# Designing a minibinder against a DUF3861 domain-containing protein

A site made of a β-strand and a neighbouring loop poses a twofold chemical problem: a binder must satisfy exposed backbone hydrogen-bonding groups while also fitting around a mix of nonpolar and charged side chains. Here that site belongs to a DUF3861 domain-containing protein from Xanthomonadaceae. All structures and binding effects below are computed estimates that only experiments could confirm.

Target sequence: MASSPHRYRITVTPVENGGLPCQGRCSIEFEQPCVDDWMRVVESNQRLPGLSADERTALVIGARLLDGIARRHPALADDPLVGLREPLAQLLARLEVRPGD

Starting binder, 90 residues: SLKKEVKKVVKEFYKEFKKVMLKSGLFSKVTFSSVIKSDSKEMLKKLKKALKKFKKNAKSADEAFKLFSEFGKVMAANGGSLNATLRLKQ

Backbone model:
């Protein structure tokens, strides 16, 4: 499978629960490899119409995380990505990474 | 001192929380930090009550997660904070 020059530590921290601020914050942490530089991916997709900055960031990073799983596991038994692999590839084609200068 | 007793309750809470989260089989590491800005008899009483509730009711990672926030609420109400990081098992 494709090598992954980047490895990201992802920390999910609760900030609100039920519309109220979380006041004891228990974060979940995991690491994932990625072929793309997330800063460049975010920079390249600043103009996705109809989305906020947070939504654009979530979209491009989320798509890359799913793509990484799909590439590492192209033939899973009981595949959780069944029916999604082709639409995901189409989405990724729209979410371009611009070459760095 | 009250500060020493508050620290002791917070440390015991961490021990119990870590035990539940590791026993769940979902996590390989639990890290914990706290800030204690105040120490009153009322705070200590509320922390002890929250710890007792945790020991009684935290039978799963999900329940422990929810009860962590309740303990953290007492800390925050007294100018402090409570944070943990749970590293998923690889």
């Amino acid at each position: 499978m494709a090598s992954s020059p980047h490895r990201y530590r992802i920390t999910v921290t609760p900030v609100e629960n039920g519309g109220l601020p979380c006041q004891g914050r228990c974060s979940i942490e995991f690491e994932q490899p990625c072929v793309d530089d997330w800063m460049r991916v975010v920079e390249s997709n600043q103009r996705l119409p109809g989305l906020s900055a947070d939504e654009r960031t979530a979209l491009v990073i989320g798509a890359r995380l799913l793509d990484g799983i799909a590439r590492r596991h192209p033939a899973l038994a009981d595949d959780p990505l069944v029916g999604l692999r082709e639409p995901l590839a189409q989405l990724l084609a729209r979410l371009e990474v611009r070459p760095g200068d | 001192s009250l500060k020493k007793e508050v620290k002791k309750v917070v440390k015991e809470f961490y021990k119990e929380f870590k035990k539940v989260m590791l026993k769940s089989g979902l996590f390989s590491k639990v890290t914990f930090s706290s800030v204690i800005k105040s120490d009153s008899k009322e705070m200590l009483k509320k922390l002890k009550k929250a710890l007792k509730k945790f020991k009684k009711n935290a039978k799963s990672a999900d329940e422990a997660f929810k009860l962590f926030s309740e303990f953290g609420k007492v800390m925050a109400a007294n100018g402090g904070s409570l944070n943990a990081t749970l590293r998923l098992k690889q």

The target's strand runs from R25 to F30, preceded by a loop that includes C22, Q23 and G24. The binder's second strand pairs with it through backbone hydrogen bonds from L82, A84, L86 and L88. The binder's first and third helices also contribute, with F17, F65 and F68 gathered around the target's C26.

Each step alters the baseline, meaning the best design so far. Substituted positions always belong to the binder.

## Step 1: F to M at position 68

In silico, F to M at position 68 should lower affinity for the target. In the baseline, F68 reaches from the third helix to lie against the target's G24, R25 and C26. With methionine, no reliable placement of the binder emerges. A flexible chain may be a poor substitute for a flat ring over this stretch. The baseline stays.

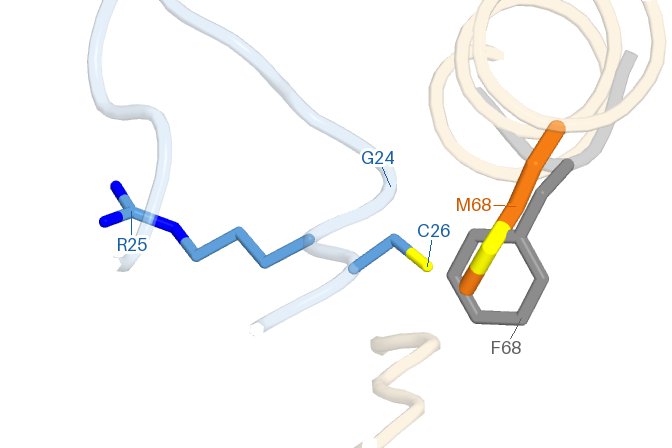
F to M at position 68 beside the target's G24, R25 and C26, with the old side chain gray, the new one orange and target residues blue. Here and below, any dashes link polar atoms that lie close in one sampled model; the text goes by what most predictions agree on, which may be fewer bonds.

## Step 2: L to D at position 88

Next is L to D at position 88, and predicted affinity worsens. L88, on the pairing strand, touches the target's I28 and F30 and forms a backbone hydrogen bond with E29. The variant's binding mode is uncertain, but a carboxylate probably suits neither those nonpolar neighbours nor the acidic E29. Leucine remains.

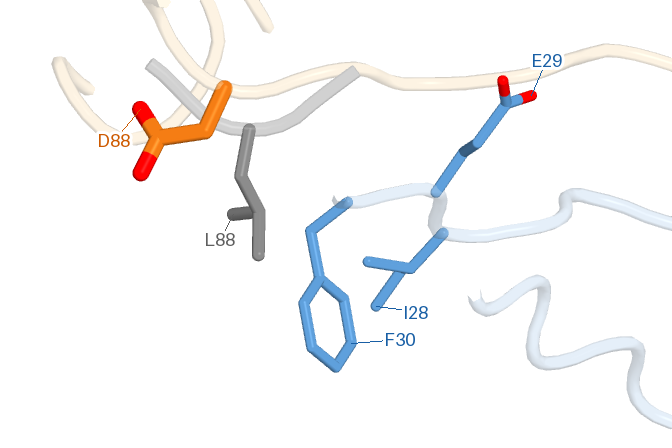
L to D at position 88, with the target's I28, E29 and F30.

## Step 3: F to L at position 68

In terms of predicted binding, F to L at position 68 makes the binder inferior to the baseline. The ring's contacts with the target's G24, R25 and C26 give way to a complex that cannot be modelled with confidence. Leucine is also hydrophobic, so size or shape seems to matter here. F68 stays.

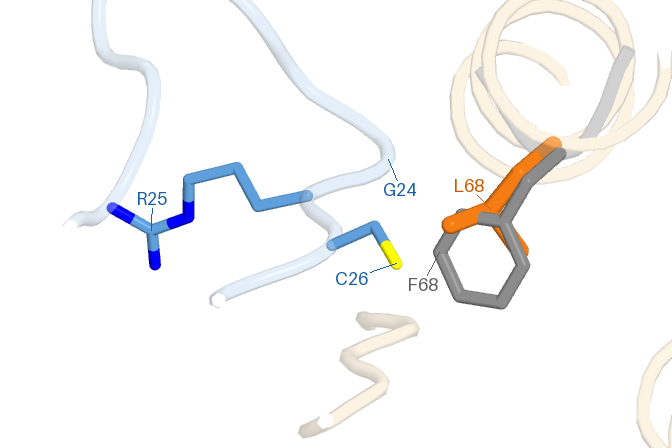
F to L at position 68, with the target's G24, R25 and C26.

## Step 4: L to K at position 82

In the variant with L to K at position 82, the binder's modelled hold on the target is far weaker. L82 pairs with the target's R25 through its backbone, which lysine could also do, yet no dependable arrangement results. The added charge might disturb the binder's own packing or repel R25, though the contacts do not establish a cause. The variant is dropped.

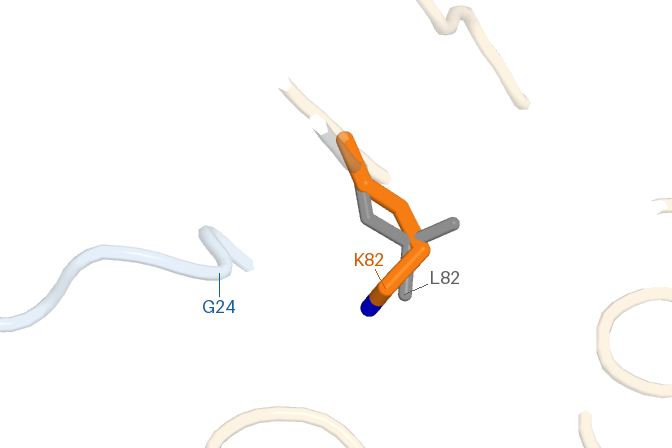
L to K at position 82, near the target's G24.

## Step 5: F to L at position 17, T to N at position 85, L to F at position 88

What F to L at position 17, T to N at position 85 and L to F at position 88 produce is far weaker predicted binding. The original residues touch the target's C26, E29 and the I28/F30 pair, respectively. The variant has no trustworthy docking position, and the loss cannot be assigned to any one substitution. None is kept.

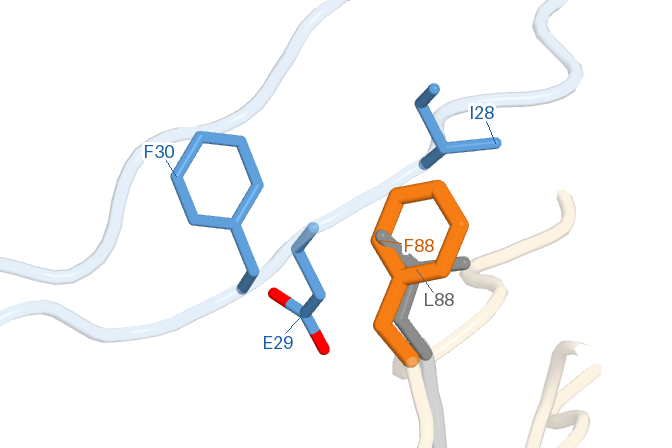
L to F at position 88, with the target's I28, E29 and F30.

## Step 6: S to D at position 69

With S to D at position 69, the binder is predicted to bind more tightly. S69, in the third helix, only grazes the target's Q23 and G24. Aspartate hydrogen-bonds to the backbone of both and rests against C22, while the binder's F65 gains contact with the target's P14. The longer side chain likely puts a hydrogen-bond acceptor within reach of the loop. This becomes the baseline.

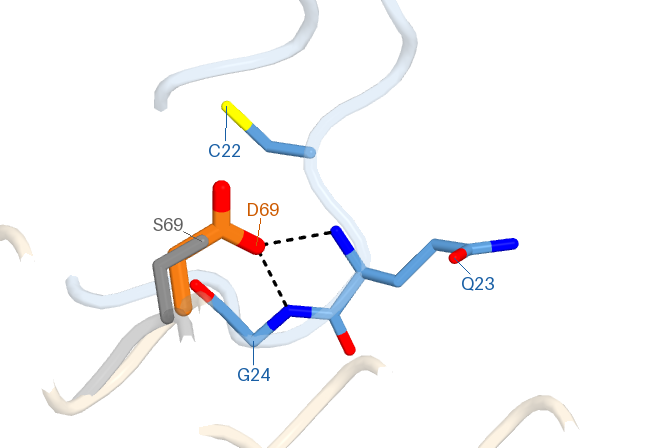
S to D at position 69, with the target's C22, Q23 and G24.

## Step 7: F to M at position 65, D to N at position 69, A to P at position 84

In silico, F to M at position 65, D to N at position 69 and A to P at position 84 should lower affinity sharply. Beforehand, F65 touches the target's P14 and C26, D69 holds the loop, and A84 pairs with R25 and S27. Afterwards, the binder's placement is unresolved. Proline lacks a backbone NH, making it a plausible but unproven culprit in mid-strand. The baseline stands.

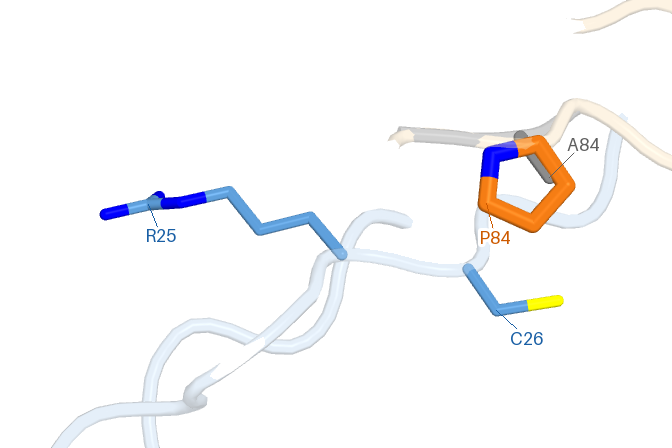
A to P at position 84, with the target's R25 and C26.

## Step 8: F to I at position 68

For F to I at position 68, computed affinity worsens. Isoleucine merely brushes the target's G24 and C26, where phenylalanine covers these and R25. The binder's F65 also loses the target's P14, and D69 loses its packing against C22. This suggests that the broad ring helps seat the whole helix, and F68 is retained.

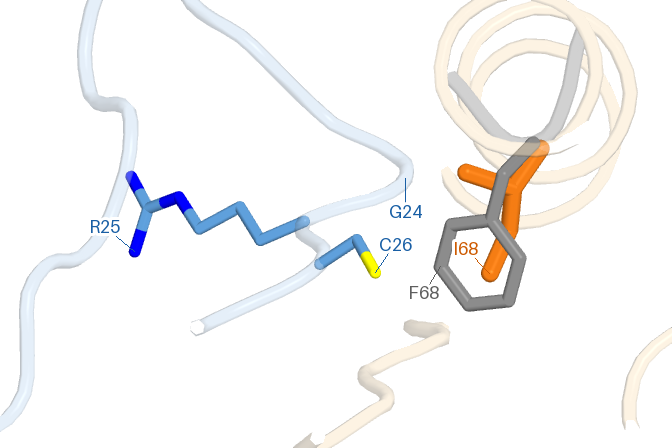
F to I at position 68, with the target's G24, R25 and C26.

## Step 9: F to I at position 17, F to L at position 68

As modelled, F to I at position 17 with F to L at position 68 leaves the binder far inferior to the baseline. Both rings normally meet the target's C26, and without them no convincing complex forms in the prediction. Leucine at 68 was already unfavorable alone, and shrinking position 17 may compound that. Both phenylalanines stay.

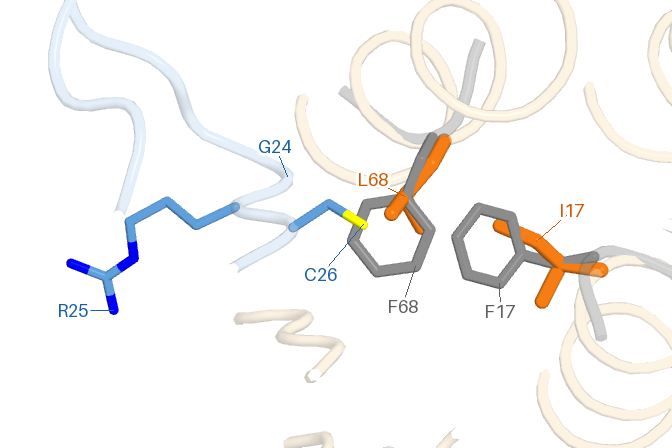
F to L at position 68 and F to I at position 17, with the target's G24, R25 and C26.

## Step 10: D to Q at position 69, L to Y at position 86

In the variant with D to Q at position 69 and L to Y at position 86, the predicted hold is far weaker. D69 bonds to the target's loop, while L86 touches C26 and pairs with S27 and E29. The new geometry is too uncertain to read. Glutamine may overreach, or tyrosine may crowd the paired strands. Neither is adopted.

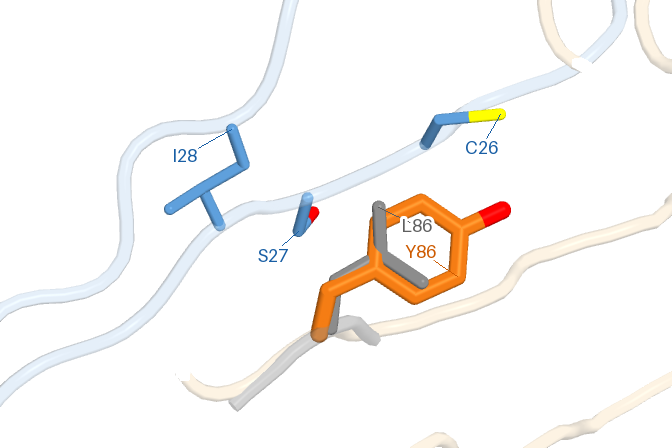
L to Y at position 86, with the target's C26, S27 and I28.

## Step 11: D to T at position 69

D to T at position 69 produces weaker computed binding. Threonine only skims the target's N17, C22 and G24, and the hydrogen bonds to the Q23 and G24 backbone disappear. Like serine, it probably holds its hydroxyl too close to the helix to engage the loop. D69 stays.

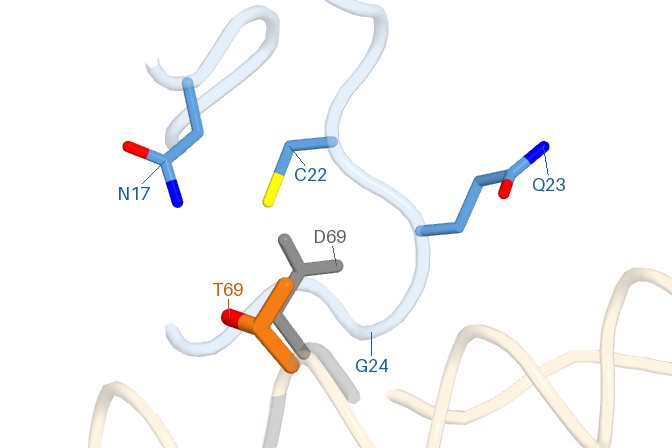
D to T at position 69, with the target's N17, C22, Q23 and G24.

## Step 12: F to Y at position 68, L to W at position 82

With F to Y at position 68 and L to W at position 82, the binder is expected to bind far more loosely. Both original residues meet the target's R25, F68 by packing and L82 by backbone pairing. Enlarging both may overcrowd this region, but without a credible model of the complex their effects cannot be separated. The baseline is unchanged.

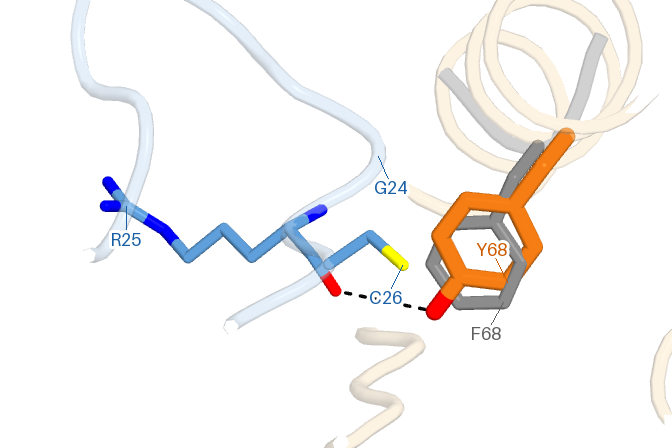
F to Y at position 68, with the target's G24, R25 and C26.

## Step 13: L to V at position 86, L to P at position 88

In silico, L to V at position 86 with L to P at position 88 should raise affinity. V86 preserves the pairing with the target's S27 and E29 and touches I28 as well as C26. P88 still lies against I28 and F30, although its backbone bond to E29 is gone.

Elsewhere, the binder's F65 shifts from the target's P14 to I28, and K73 meets Q23. The binder's R87 loses its salt bridge to E31 but gains a hydrogen bond to the E29 backbone. Valine favors β-strands, and proline may be tolerable where the pairing ends, though neither is tested alone. Both enter the baseline.

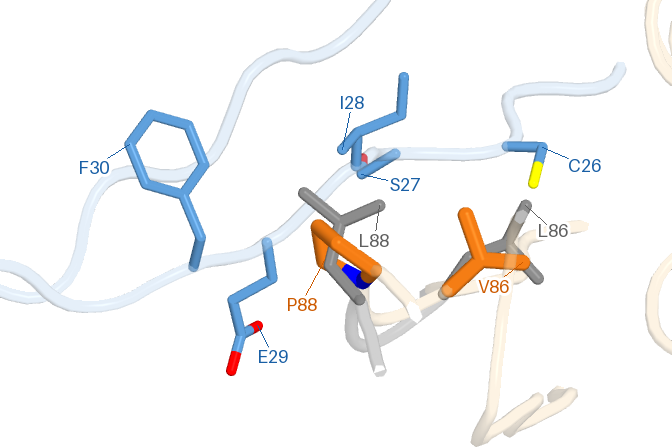
L to V at position 86 and L to P at position 88, along the target's C26 to F30.

## Step 14: F to M at position 27, R to M at position 87

After F to M at position 27 and R to M at position 87, predicted affinity is much worse. The binder's loop residue 27 goes from a glancing contact with the target's I28 to no persistent contact. M87 still touches E29 but loses arginine's hydrogen bond to its backbone. Removing a positive charge beside a glutamate may hurt, as may altering the binder's loop. Both are discarded.

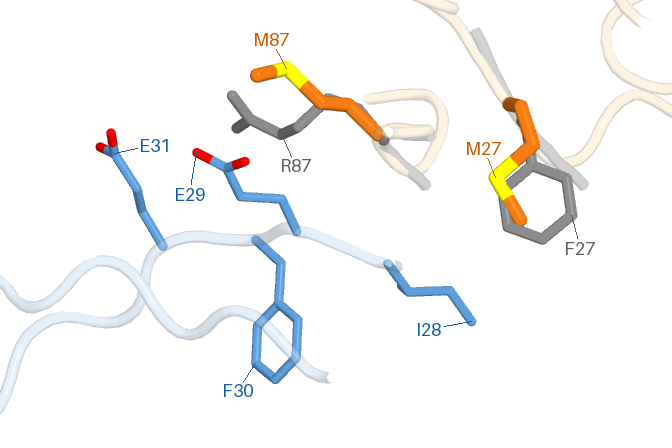
R to M at position 87 and F to M at position 27, with the target's I28, E29, F30 and E31.

## Step 15: F to T at position 65, T to I at position 85, R to K at position 87

In terms of predicted binding, F to T at position 65, T to I at position 85 and R to K at position 87 make the binder superior to the baseline. T65 keeps the target's C26 but gives up I28, and I85 touches E29 as threonine did. K87 forms a salt bridge with E29 in place of arginine's bond to its backbone. That charge pairing may help, but the credit belongs to the set, and all three are carried forward.

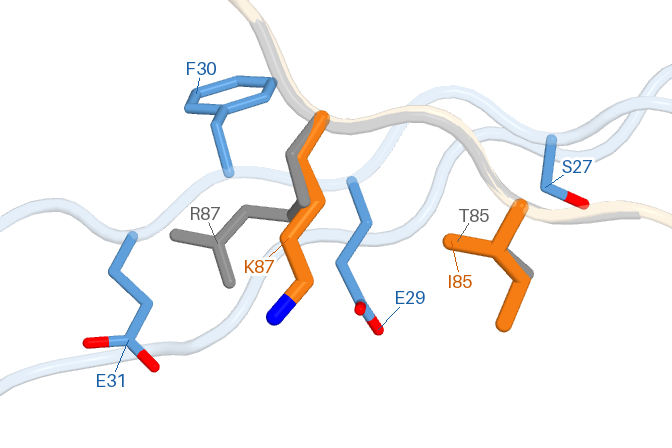
R to K at position 87 and T to I at position 85, with the target's S27, E29, F30 and E31.

## Step 16: T to I at position 65, L to I at position 82, V to R at position 86

In the variant with T to I at position 65, L to I at position 82 and V to R at position 86, the computed hold is far weaker. I65 loses the target's C26, and I82 loses the backbone bond to R25. R86 keeps valine's contacts and adds hydrogen bonds to the C26 and S27 backbone.

However, the binder's D69 and K87 lose their packing against the target's C22 and E29, and K87 now sits near the like-charged R9. The new bonds apparently cannot offset these losses, and the baseline stays.

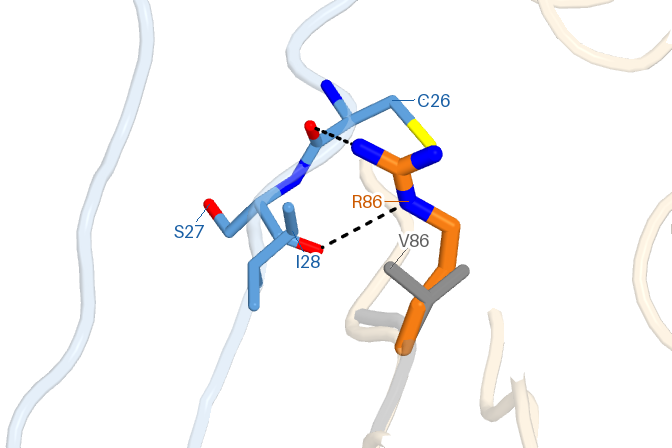
V to R at position 86, with the target's C26, S27 and I28.

## Step 17: I to Y at position 85

What I to Y at position 85 produces is weaker modelled binding. Tyrosine reaches the target's T11 and S27 in addition to E29. Yet the binder's K87 loses its packing and salt bridge with E29, and F68 loses C26. The bulky ring seems to gain surface at the expense of more useful interactions, so I85 remains.

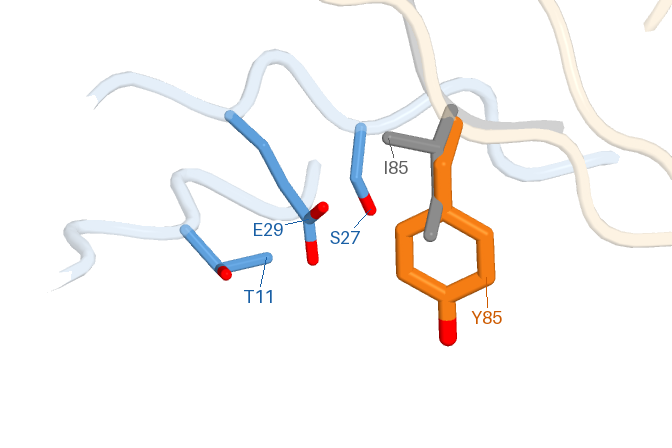
I to Y at position 85, with the target's T11, S27 and E29.

## Step 18: D to S at position 69, P to Y at position 88

With D to S at position 69 and P to Y at position 88, the binder is predicted to bind far more loosely. Serine gives up the hydrogen bonds to the target's Q23 and G24, while Y88 touches I28 instead of F30. Losing the loop bonds fits the earlier results at 69, though tyrosine may contribute too. Neither is kept.

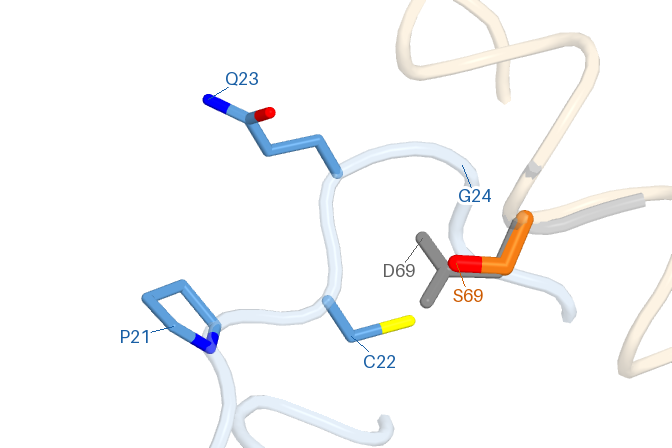
D to S at position 69, with the target's P21, C22, Q23 and G24.

## Step 19: D to N at position 69

In silico, D to N at position 69 should leave affinity about the same. Asparagine reproduces the packing against the target's C22 and the hydrogen bonds to the Q23 and G24 backbone. Reach and hydrogen bonding therefore appear to matter more than negative charge, which also points to the other substitutions as the cause of the loss in step 7. The baseline keeps D69.

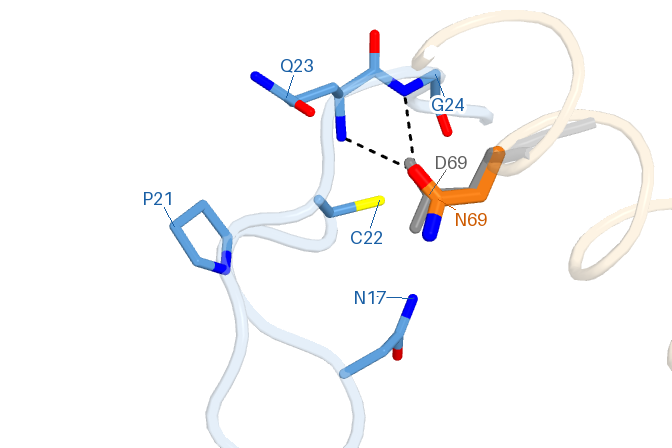
D to N at position 69, with the target's N17, P21, C22, Q23 and G24.

## The resulting design

The best design is the one from step 15, carrying T65, D69, I85, V86, K87 and P88. Its interface is modelled with confidence, and it is predicted to bind far better than the starting binder.

Final sequence: SLKKEVKKVVKEFYKEFKKVMLKSGLFSKVTFSSVIKSDSKEMLKKLKKALKKFKKNAKSADEATKLFDEFGKVMAANGGSLNAIVKPKQ

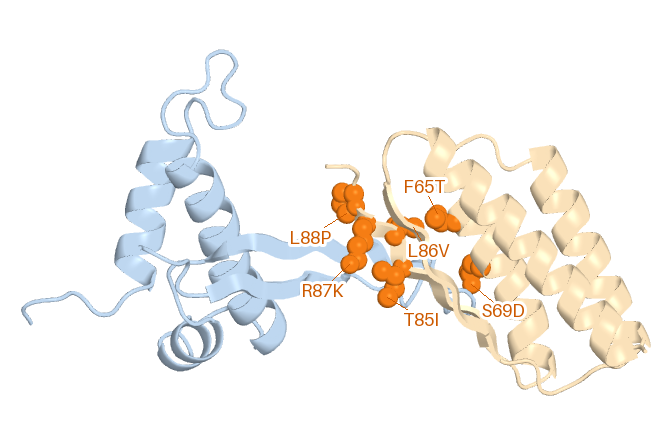
The whole final complex, with the target pale blue, the binder pale orange and side chains that differ from the start as orange spheres.

## What this target wants from a binder

The predictions favor a strand that pairs with the target's R25, S27 and E29 through binder positions 82, 84 and 86. The preferred combination has leucine at 82, alanine at 84 and a compact nonpolar residue at 86, with leucine or proline at 88 facing the target's F30. Around the target's E29, they favor a modestly sized residue at 85 and a positive charge at 87, although the charge is never tested in isolation.

On the helices, the clearest predicted preferences are phenylalanine at 68, covering the target's G24 to C26, and aspartate or asparagine at 69, bonding to the loop backbone. F17 and T65 complete the packing around the target's C26, while K73 and A76 rest against Q23.

Single substitutions argue against methionine, leucine or isoleucine at 68, serine or threonine at 69, lysine at 82, tyrosine at 85 and aspartate at 88. Proline at 84 and bulky residues at 86 are suspect, but appear only alongside other changes. Overall, the predictions favor side chains that preserve both the strand pairing and the hydrogen bonds to the loop over those that simply touch more of the target.